Q: What are the two sequences?

A: The target is a nucleoside 2-deoxyribosyltransferase from the Parcubacteria group: MKSIVICGSQRYKNGIYDFANKLSELGAPLVLTPNFFSHDHLLQKDERERLQDRAYRIRVPAMVYAHFDRMRKAEVCFIYNKDGYLGVNTTLEIGYAHGKGMPIYALERECSTKQGGEICREILFTDIITTPEALIKRLV

The starting minibinder is: DEDDEEFERQLYYLIQNIEDLIEAFEDFKEFIEEARKSGEPIDKEELDDFIEEVAFLYRQLMFSIKRLRQ

Predicted starting complex, target first:
């Protein structure tokens, strides 16, 4: 059974944790998630404004490198792109996973969402897998 | 031997879960030490993020231990 790293936005923190817990219940031997930084008041700000926040400046860069470390420990990458939304960091992580030769599964097609998906991301997906059960079946 | 390889793989994943939890505790400790040094109020959302991460990793550790005991 392969190890799995999940990539996705803190917007979907609870959904990501639920997905990961279900994978572990179904027998996945190692499931890794992002660290999350839940400063809701920053969600509507641009990067220049966010850089005024001390906690953001300190934690977020370290969290980016920490997640690359998690991806190096995993065999499979899963992109939690619910409603077609991904943070900027997840696009970088898709490229990193591709460069490592990791299979990349995603929750949804980029072009099927109401928000503009990006074809440059979808072309790197190995397949679309919508449930933890389906992912486990694929990885058996 | 396939049984030895599977046992070694299970131990490898258990060690990874342990290491991830140790790292999370170290990060949490550093966060608390920074708050003490600065004298500023602890950001409750950031505290909750650390707590939720530790709780998630602990659950992953328990799954790994349960799998090994079977």
């Amino acid at each position: 059974m392969k190890s799995i790293v999940i990539c996705g936005s803190q917007r979907y923190k609870n959904g990501i944790y639920d997905f990961a817990n279900k994978l572990s219940e179904l027998g996945a031997p190692l499931v890794l998630t992002p660290n999350f930084f839940s400063h809701d008041h920053l969600l509507q700000k641009d990067e220049r404004e966010r850089l005024q926040d001390r906690a953001y400046r300190i934690r977020v860069p370290a969290m980016v490198y920490a997640h690359f470390d998690r991806m190096r420990k995993a065999e499979v990458c899963f992109i939690y792109n619910k409603d077609g939304y991904l943070g900027v960091n997840t696009t970088l992580e898709i490229g990193y996973a591709h460069g490592k030769g990791m299979p990349i599964y995603a929750l949804e097609r980029e072009c099927s969402t109401k928000q503009g998906g990006e074809i440059c991301r979808e072309i790197l997906f190995t397949d679309i897998i919508t449930t933890p059960e389906a992912l486990i079946k694929r990885l058996v | 031997d396939e049984d030895d390889e599977e046992f070694e793989r299970q131990l490898y994943y258990l060690i990874q879960n342990i290491e991830d939890l140790i790292e999370a505790f170290e990060d949490f400790k550093e966060f608390i030490e920074e708050a003490r040094k600065s004298g500023e109020p602890i950001d409750k959302e950031e505290l909750d993020d650390f707590i939720e991460e530790v709780a998630f990793l602990y659950r992953q550790l328990m799954f790994s231990i349960k799998r090994l005991r079977q």

Q: Where does it sit?

A: Its first helix, including positions 9 to 34, meets target P29, L30 and K73. Its second, including 45 to 67, follows the target helix from K13 to E25 and reaches neighbouring loops. All structures and outcomes here are predictions, with no measurements behind them.

Q: What about R9K with E52L? Binder R9 has no steady contact, and E52 forms a salt bridge with target K13.

A: The pair is predicted to be neutral, so the starting design stays. K9 remains free, while L52 packs on target Y17, perhaps offsetting the lost bridge.

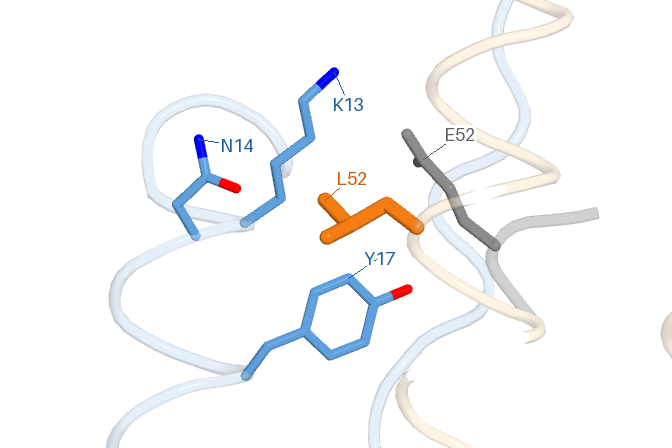
E52L beside target K13, N14 and Y17, with the old side chain gray, the new one orange and target residues blue. Each close-up shows one of several predicted models, with close polar atoms joined by dashes; the discussion ignores those that don't recur across predictions.

Q: And Q60T with R67V? Binder Q60 hydrogen-bonds to target N21 and S24, and R67 to the backbone of target G27 and A28.

A: The predicted effect is strongly negative, with no reliable binding pose. Both replacements are short and branched, and probably cannot reach those partners.

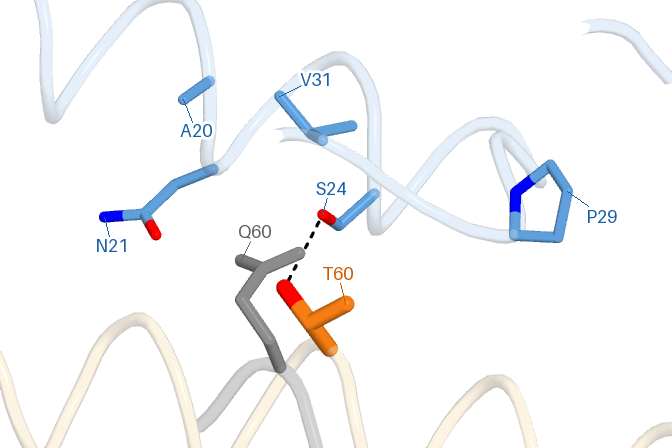
Q60T near target N21, S24 and V31.

Q: Binder E53 hydrogen-bonds to target N35. What does E53D do?

A: It gives a far better predicted binder and becomes the best design so far. The pose shifts, and D53 forms a salt bridge with target K13 and hydrogen bonds to target Y17 and the F37 backbone. Binder Q16 and E19 now engage target K73, so the gain may owe much to the overall repositioning.

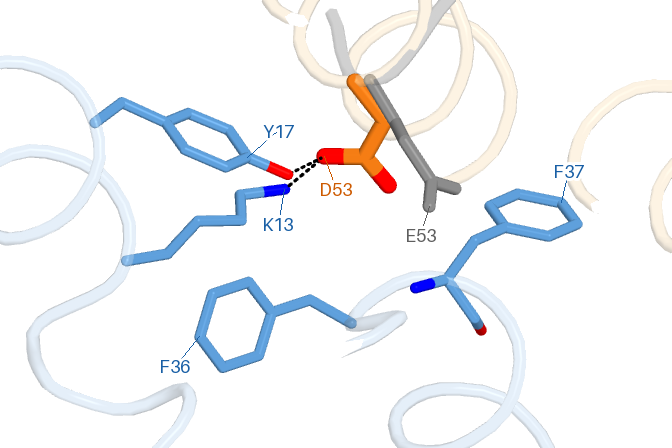
E53D with target K13, Y17 and F37, the old binder laid onto the new pose.

Q: Binder Y13 rests against target P29 and L30. How does Y13H fare?

A: It is predicted to be harmless, but is not kept. Histidine preserves the packing and hydrogen-bonds to the target P29 backbone, suggesting that another flat ring can serve here.

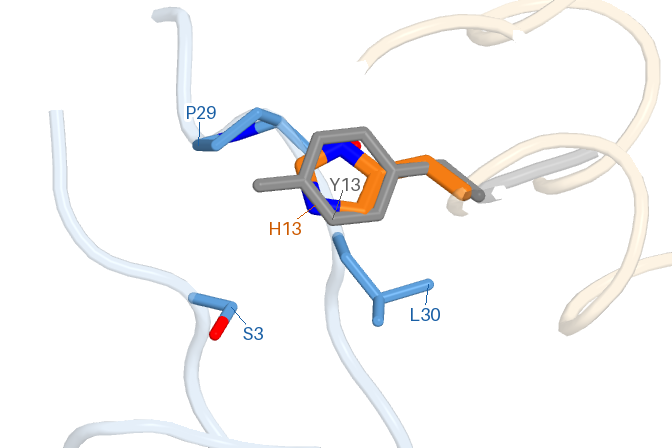
Y13H beside target P29 and L30.

Q: What about Q60L alone, at the position bonding to target N21 and S24?

A: This mutant is a poorer predicted binder. Leucine only grazes target A20, N21, S24 and V31. It is similar in size to glutamine but cannot make side-chain hydrogen bonds, which likely explains the loss.

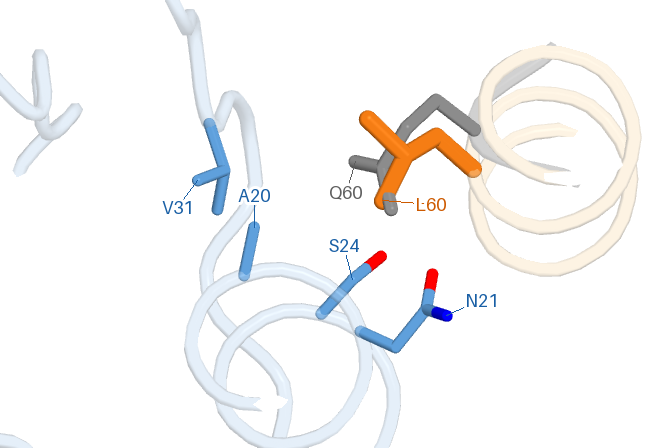
Q60L among target A20, N21, S24 and V31.

Q: And E52Q with R59K? Binder E52 pairs with target K13, and R59 lies against target N21.

A: The predicted effect is neutral, and neither is kept. Q52 hydrogen-bonds to target N14 and packs on Y17, while K59 stays on target N21 and adds a salt bridge to E25. Position 52 apparently can do without its charge.

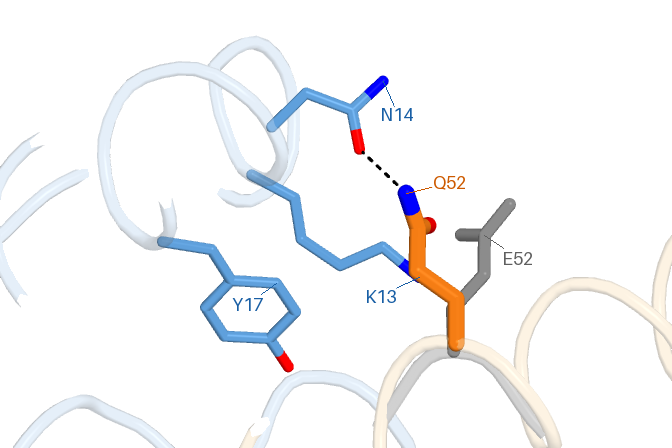
E52Q near target K13, N14 and Y17.

Q: Take Y12M, E46I, F56I and R67N together. Binder Y12 brushes target K73, E46 touches target H41, F56 covers target Y17, A20, N21 and T33, and R67 bonds to the target backbone at S24, G27 and A28.

A: They are predicted to be highly deleterious, and no dependable pose emerges. Losing the broad ring at 56 and the reach at 67 could both matter, but the substitutions cannot be separated.

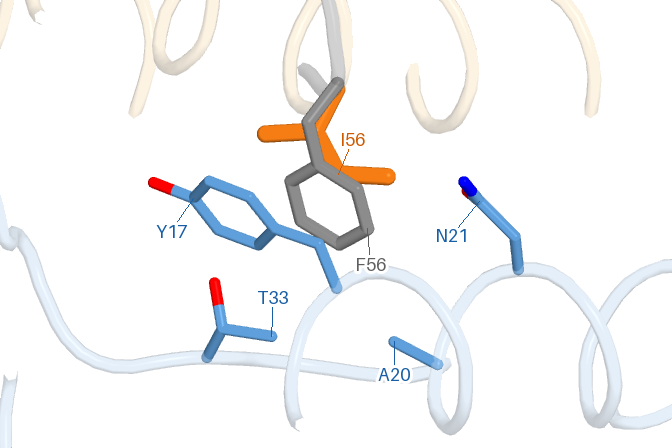
F56I facing target Y17, A20, N21 and T33.

Q: What of E52D, D53M, R59S and R67H? Binder E52 and D53 pair with target K13, R59 touches target N21, and R67 holds the backbone around target G27.

A: The set is predicted to be neutral and is not adopted. D52 keeps its bridge, M53 packs on target F37, S59 hydrogen-bonds to target N21, and H67 rests on target G27. New contacts may balance lost ones, so neither D53 nor R67 seems indispensable in this combination.

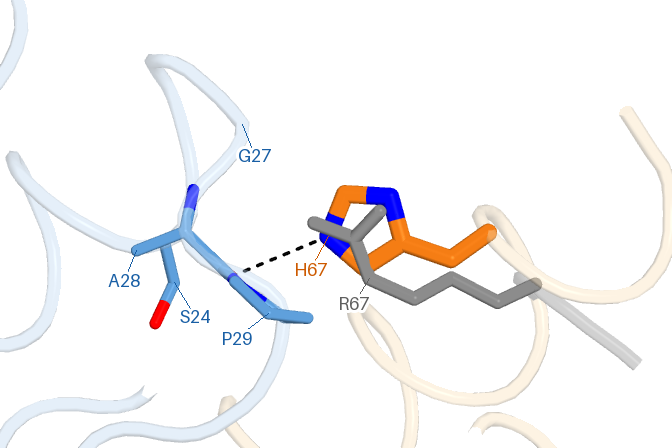
R67H beside target S24, G27, A28 and P29.

Q: How about Y13I, replacing the ring on target P29 and L30?

A: It makes a much poorer predicted binder. Isoleucine keeps only target L30, the pose shifts, and binder Q16 loses target L30 and K73. Since histidine is tolerated, flat shape seems to matter more here than hydrophobicity.

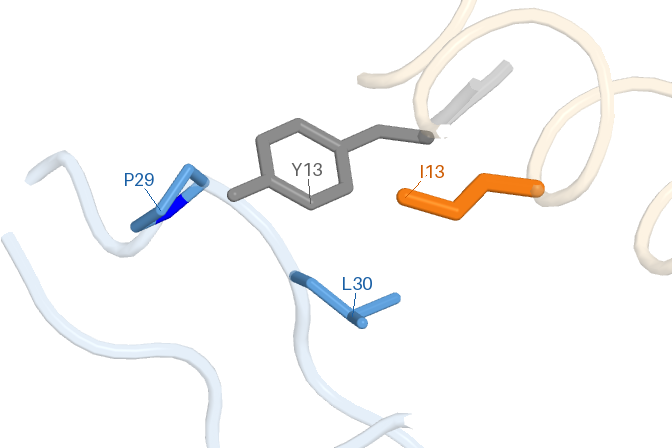
Y13I next to target P29 and L30.

Q: And E30R, F31W, F56V and F63L? Binder E30 skims target R59, F31 packs on target F37 and H41, F56 covers the patch around target A20, and F63 lies on target S24 and E25.

A: Together they are predicted to be very harmful, leaving the placement uncertain. Resizing several packing side chains may spoil the fit, though none can be singled out.

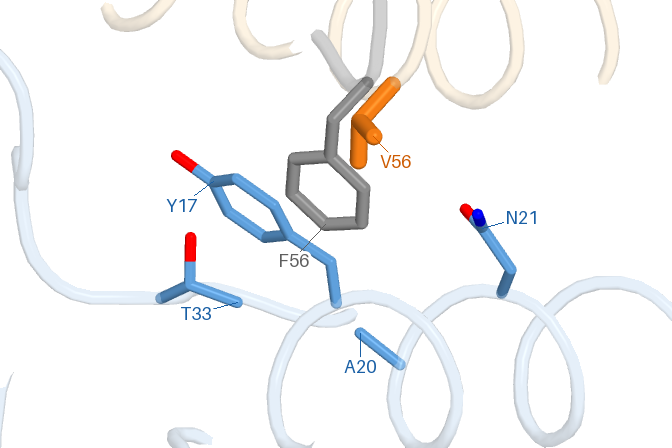
F56V opposite target Y17, A20, N21 and T33.

Q: What happens with E52V and F56N, where the binder meets target K13 and the A20 patch, respectively?

A: The predicted effect is sharply negative. Both new residues pack only on target Y17. Position 52 tolerates other substitutions, so suspicion falls on N56, which loses target A20, N21 and T33.

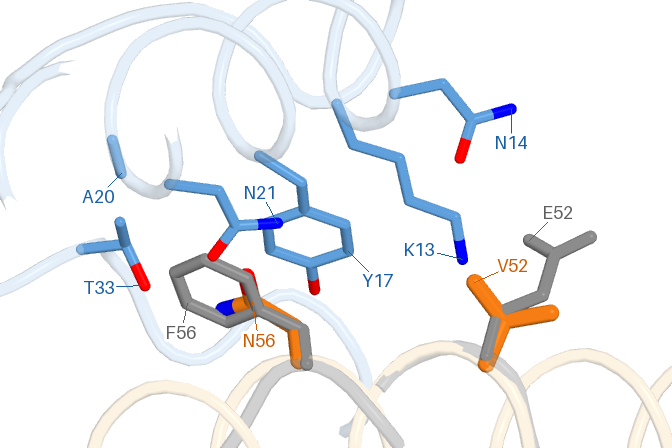
F56N and E52V near target K13, Y17, A20 and T33.

Q: And F50M with Q60N? Binder F50 packs on target F37, and Q60 bonds to target N21 and S24.

A: This is a far poorer predicted binder, without a trustworthy pose. Asparagine keeps the amide but may be too short, and losing the ring at 50 could contribute.

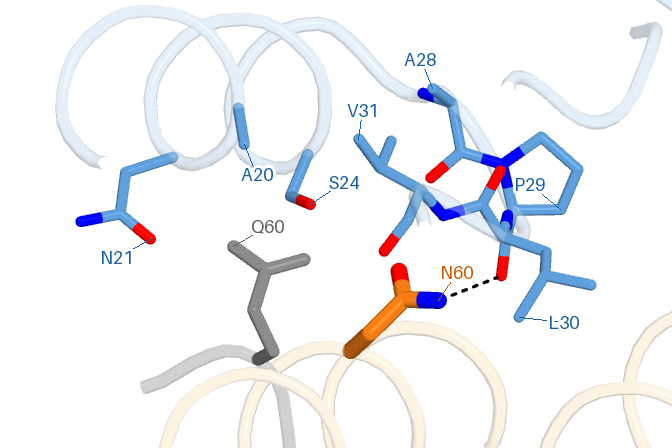
Q60N near target N21, S24 and V31.

Q: What about E19Q with F56Y? Binder E19 forms a salt bridge with target K73, and F56 fills the A20 patch.

A: The pair is predicted to be strongly deleterious. Yet Q19 hydrogen-bonds to target K73, and Y56 touches the same residues as phenylalanine, so the contacts hardly explain it. The lost charge or a poorly accommodated hydroxyl might be responsible.

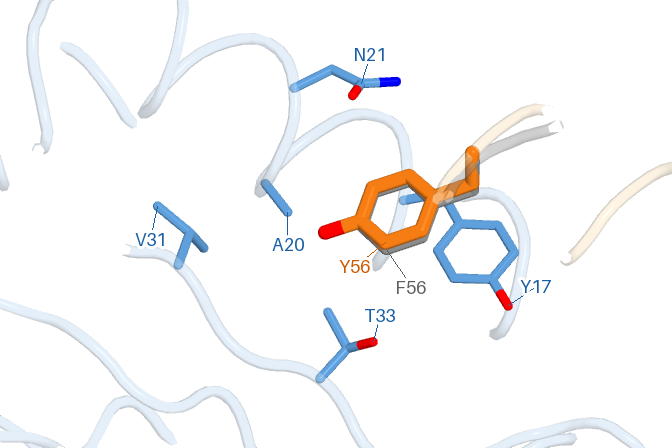
F56Y among target Y17, A20, N21, V31 and T33.

Q: And E23R with Q60G? Binder E23 lies on target N35 and pairs with R70, while Q60 bonds to target N21 and S24.

A: They are predicted to be very harmful, with no convincing pose. Arginine may be repelled by target R70, while glycine removes the bonding side chain and could loosen the helix.

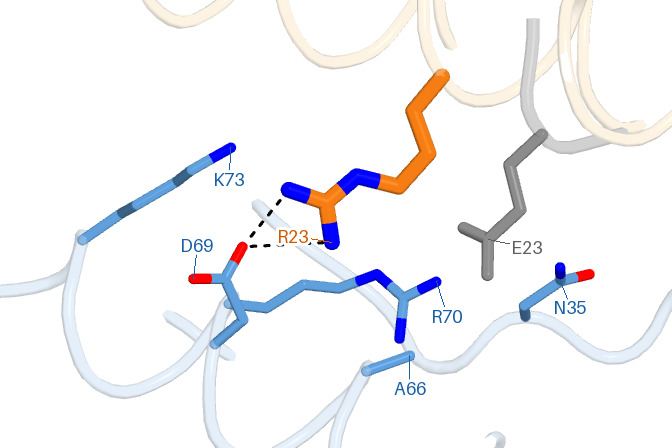
E23R near target N35, R70 and K73.

Q: Consider Y12D, E23N, F31M and Q60W. The old residues meet target K73 (lightly), N35 and R70, F37 and H41, and N21 and S24, respectively.

A: The predicted effect is heavily negative, and the pose is unresolved. Losing the charge at 23 or crowding position 60 are plausible causes, though neither is isolated.

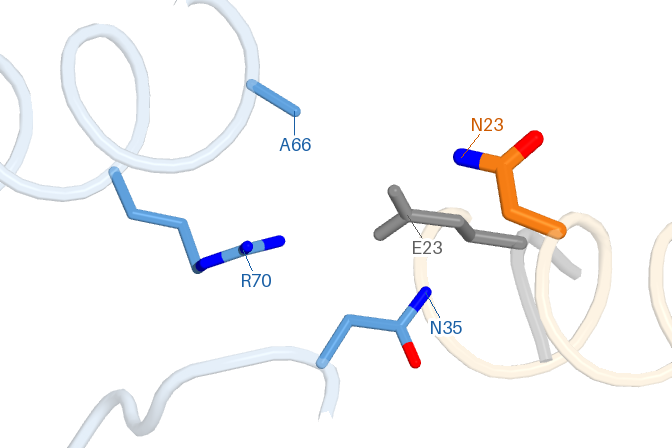
E23N with target N35, A66 and R70, the mutant laid onto the earlier design's pose.

Q: What do N17Y and F63R do? Binder N17 just reaches target L30, and F63 lies on target S24 and E25.

A: They are predicted to be beneficial, and this mutant becomes the best design so far. Binder Y17 packs on target L30 and hydrogen-bonds to the V31 backbone. R63 stays on target S24, adding a hydrogen bond to N21 and a salt bridge to E25. Arginine seems suited to this polar surface, but either substitution could supply the gain.

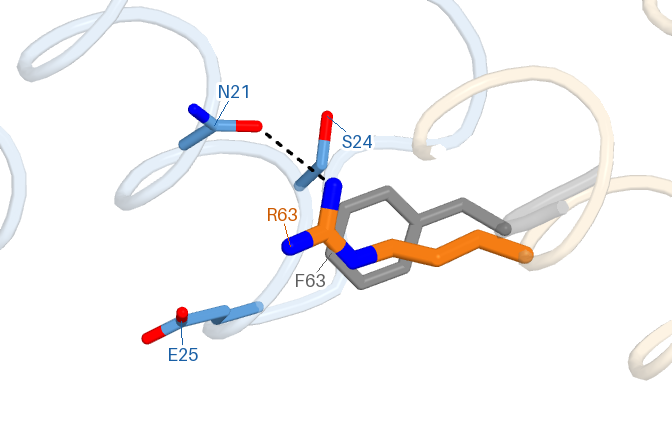
F63R beside target N21, S24 and E25.

Q: And Y12F, E40K, E45K and R59K? Binder Y12 grazes target K73, and R59 target N21. Neither E40, in the binder's loop, nor E45 has a steady partner.

A: The result is a better predicted binder, and all are carried forward. F12 packs on target K73 and K45 forms a salt bridge with target D40, while K40 stays free and K59 remains marginal. The new contacts may help, as may the binder's reduced negative charge.

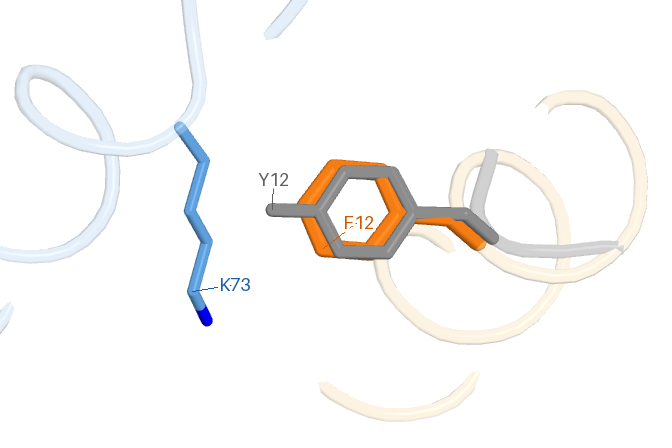
Y12F beside target K73.

Q: What about F12Q, E23H, D27E and D49E? Binder F12 touches target K73, E23 target N35 and R70, and D27 target N35 and F37. D49 pairs with target K13.

A: The mutant is predicted to be highly deleterious. Q12 loses steady contact, H23 keeps target N35 but loses R70, and E49 loses target K13 while remaining near the like-charged D40. E27 trades target N35 for a bridge to target R59, apparently too little compensation.

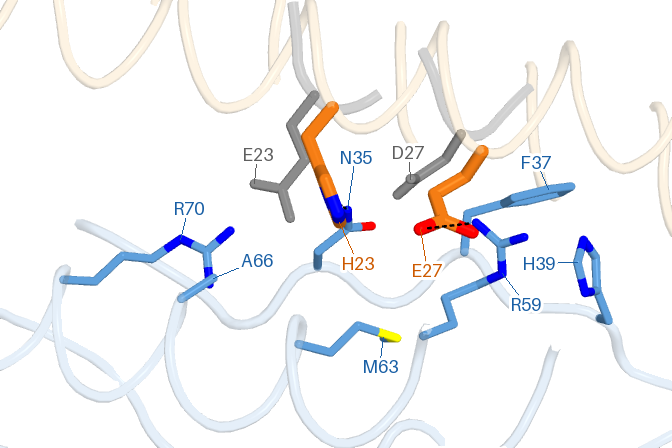
D27E and E23H near target N35, F37, R59 and R70.

Q: And F56V with R67I? Binder F56 covers the A20 patch, and R67 bonds to the backbone of target S24, A28 and P29.

A: The predicted effect is negative. V56 reaches only target Y17, I67 has no steady contact, and binder R63 loses its bridge to target E25. Both replacements are probably too short for their sites.

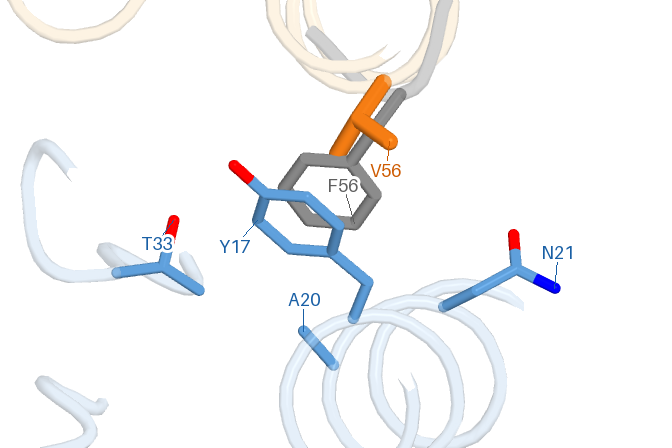
F56V near target Y17, A20, N21 and T33.

Q: Which design is best overall?

A: It carries Y12F, N17Y, E40K, E45K, E53D, R59K and F63R, and is a far better predicted binder than the start, with a confidently modelled interface: DEDDEEFERQLFYLIQYIEDLIEAFEDFKEFIEEARKSGKPIDKKELDDFIEDVAFLYKQLMRSIKRLRQ

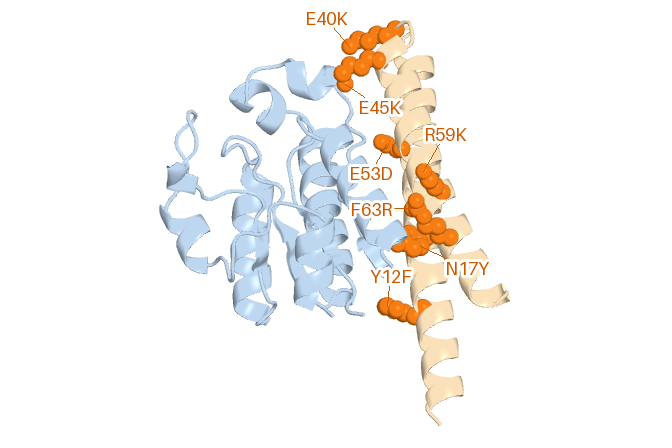
The final complex, with the target pale blue, the binder pale orange and side chains that differ from the start as orange spheres.

Q: What does this target want from a binder?

A: The predictions favor a flat ring at binder position 13, on target P29 and L30, and glutamine at 60, reaching target S24. Aspartate beats glutamate at 53, near target K13. Single substitutions support all these preferences.

Evidence from combinations favors phenylalanine at 56, over target Y17, A20, N21 and T33. It also suggests phenylalanine at 12, tyrosine at 17, arginine at 63 facing target E25, and lysine at 45 facing target D40. Acids at 19, 23 and 49 complement target K73, R70 and K13, while arginine at 67 reaches the target backbone. Positions 52 and 59 appear permissive.

The predictions argue against isoleucine at 13, short branched residues at 67, stripping the acids that face the target's positive charges, and replacing binder F56 or Q60, even with close relatives.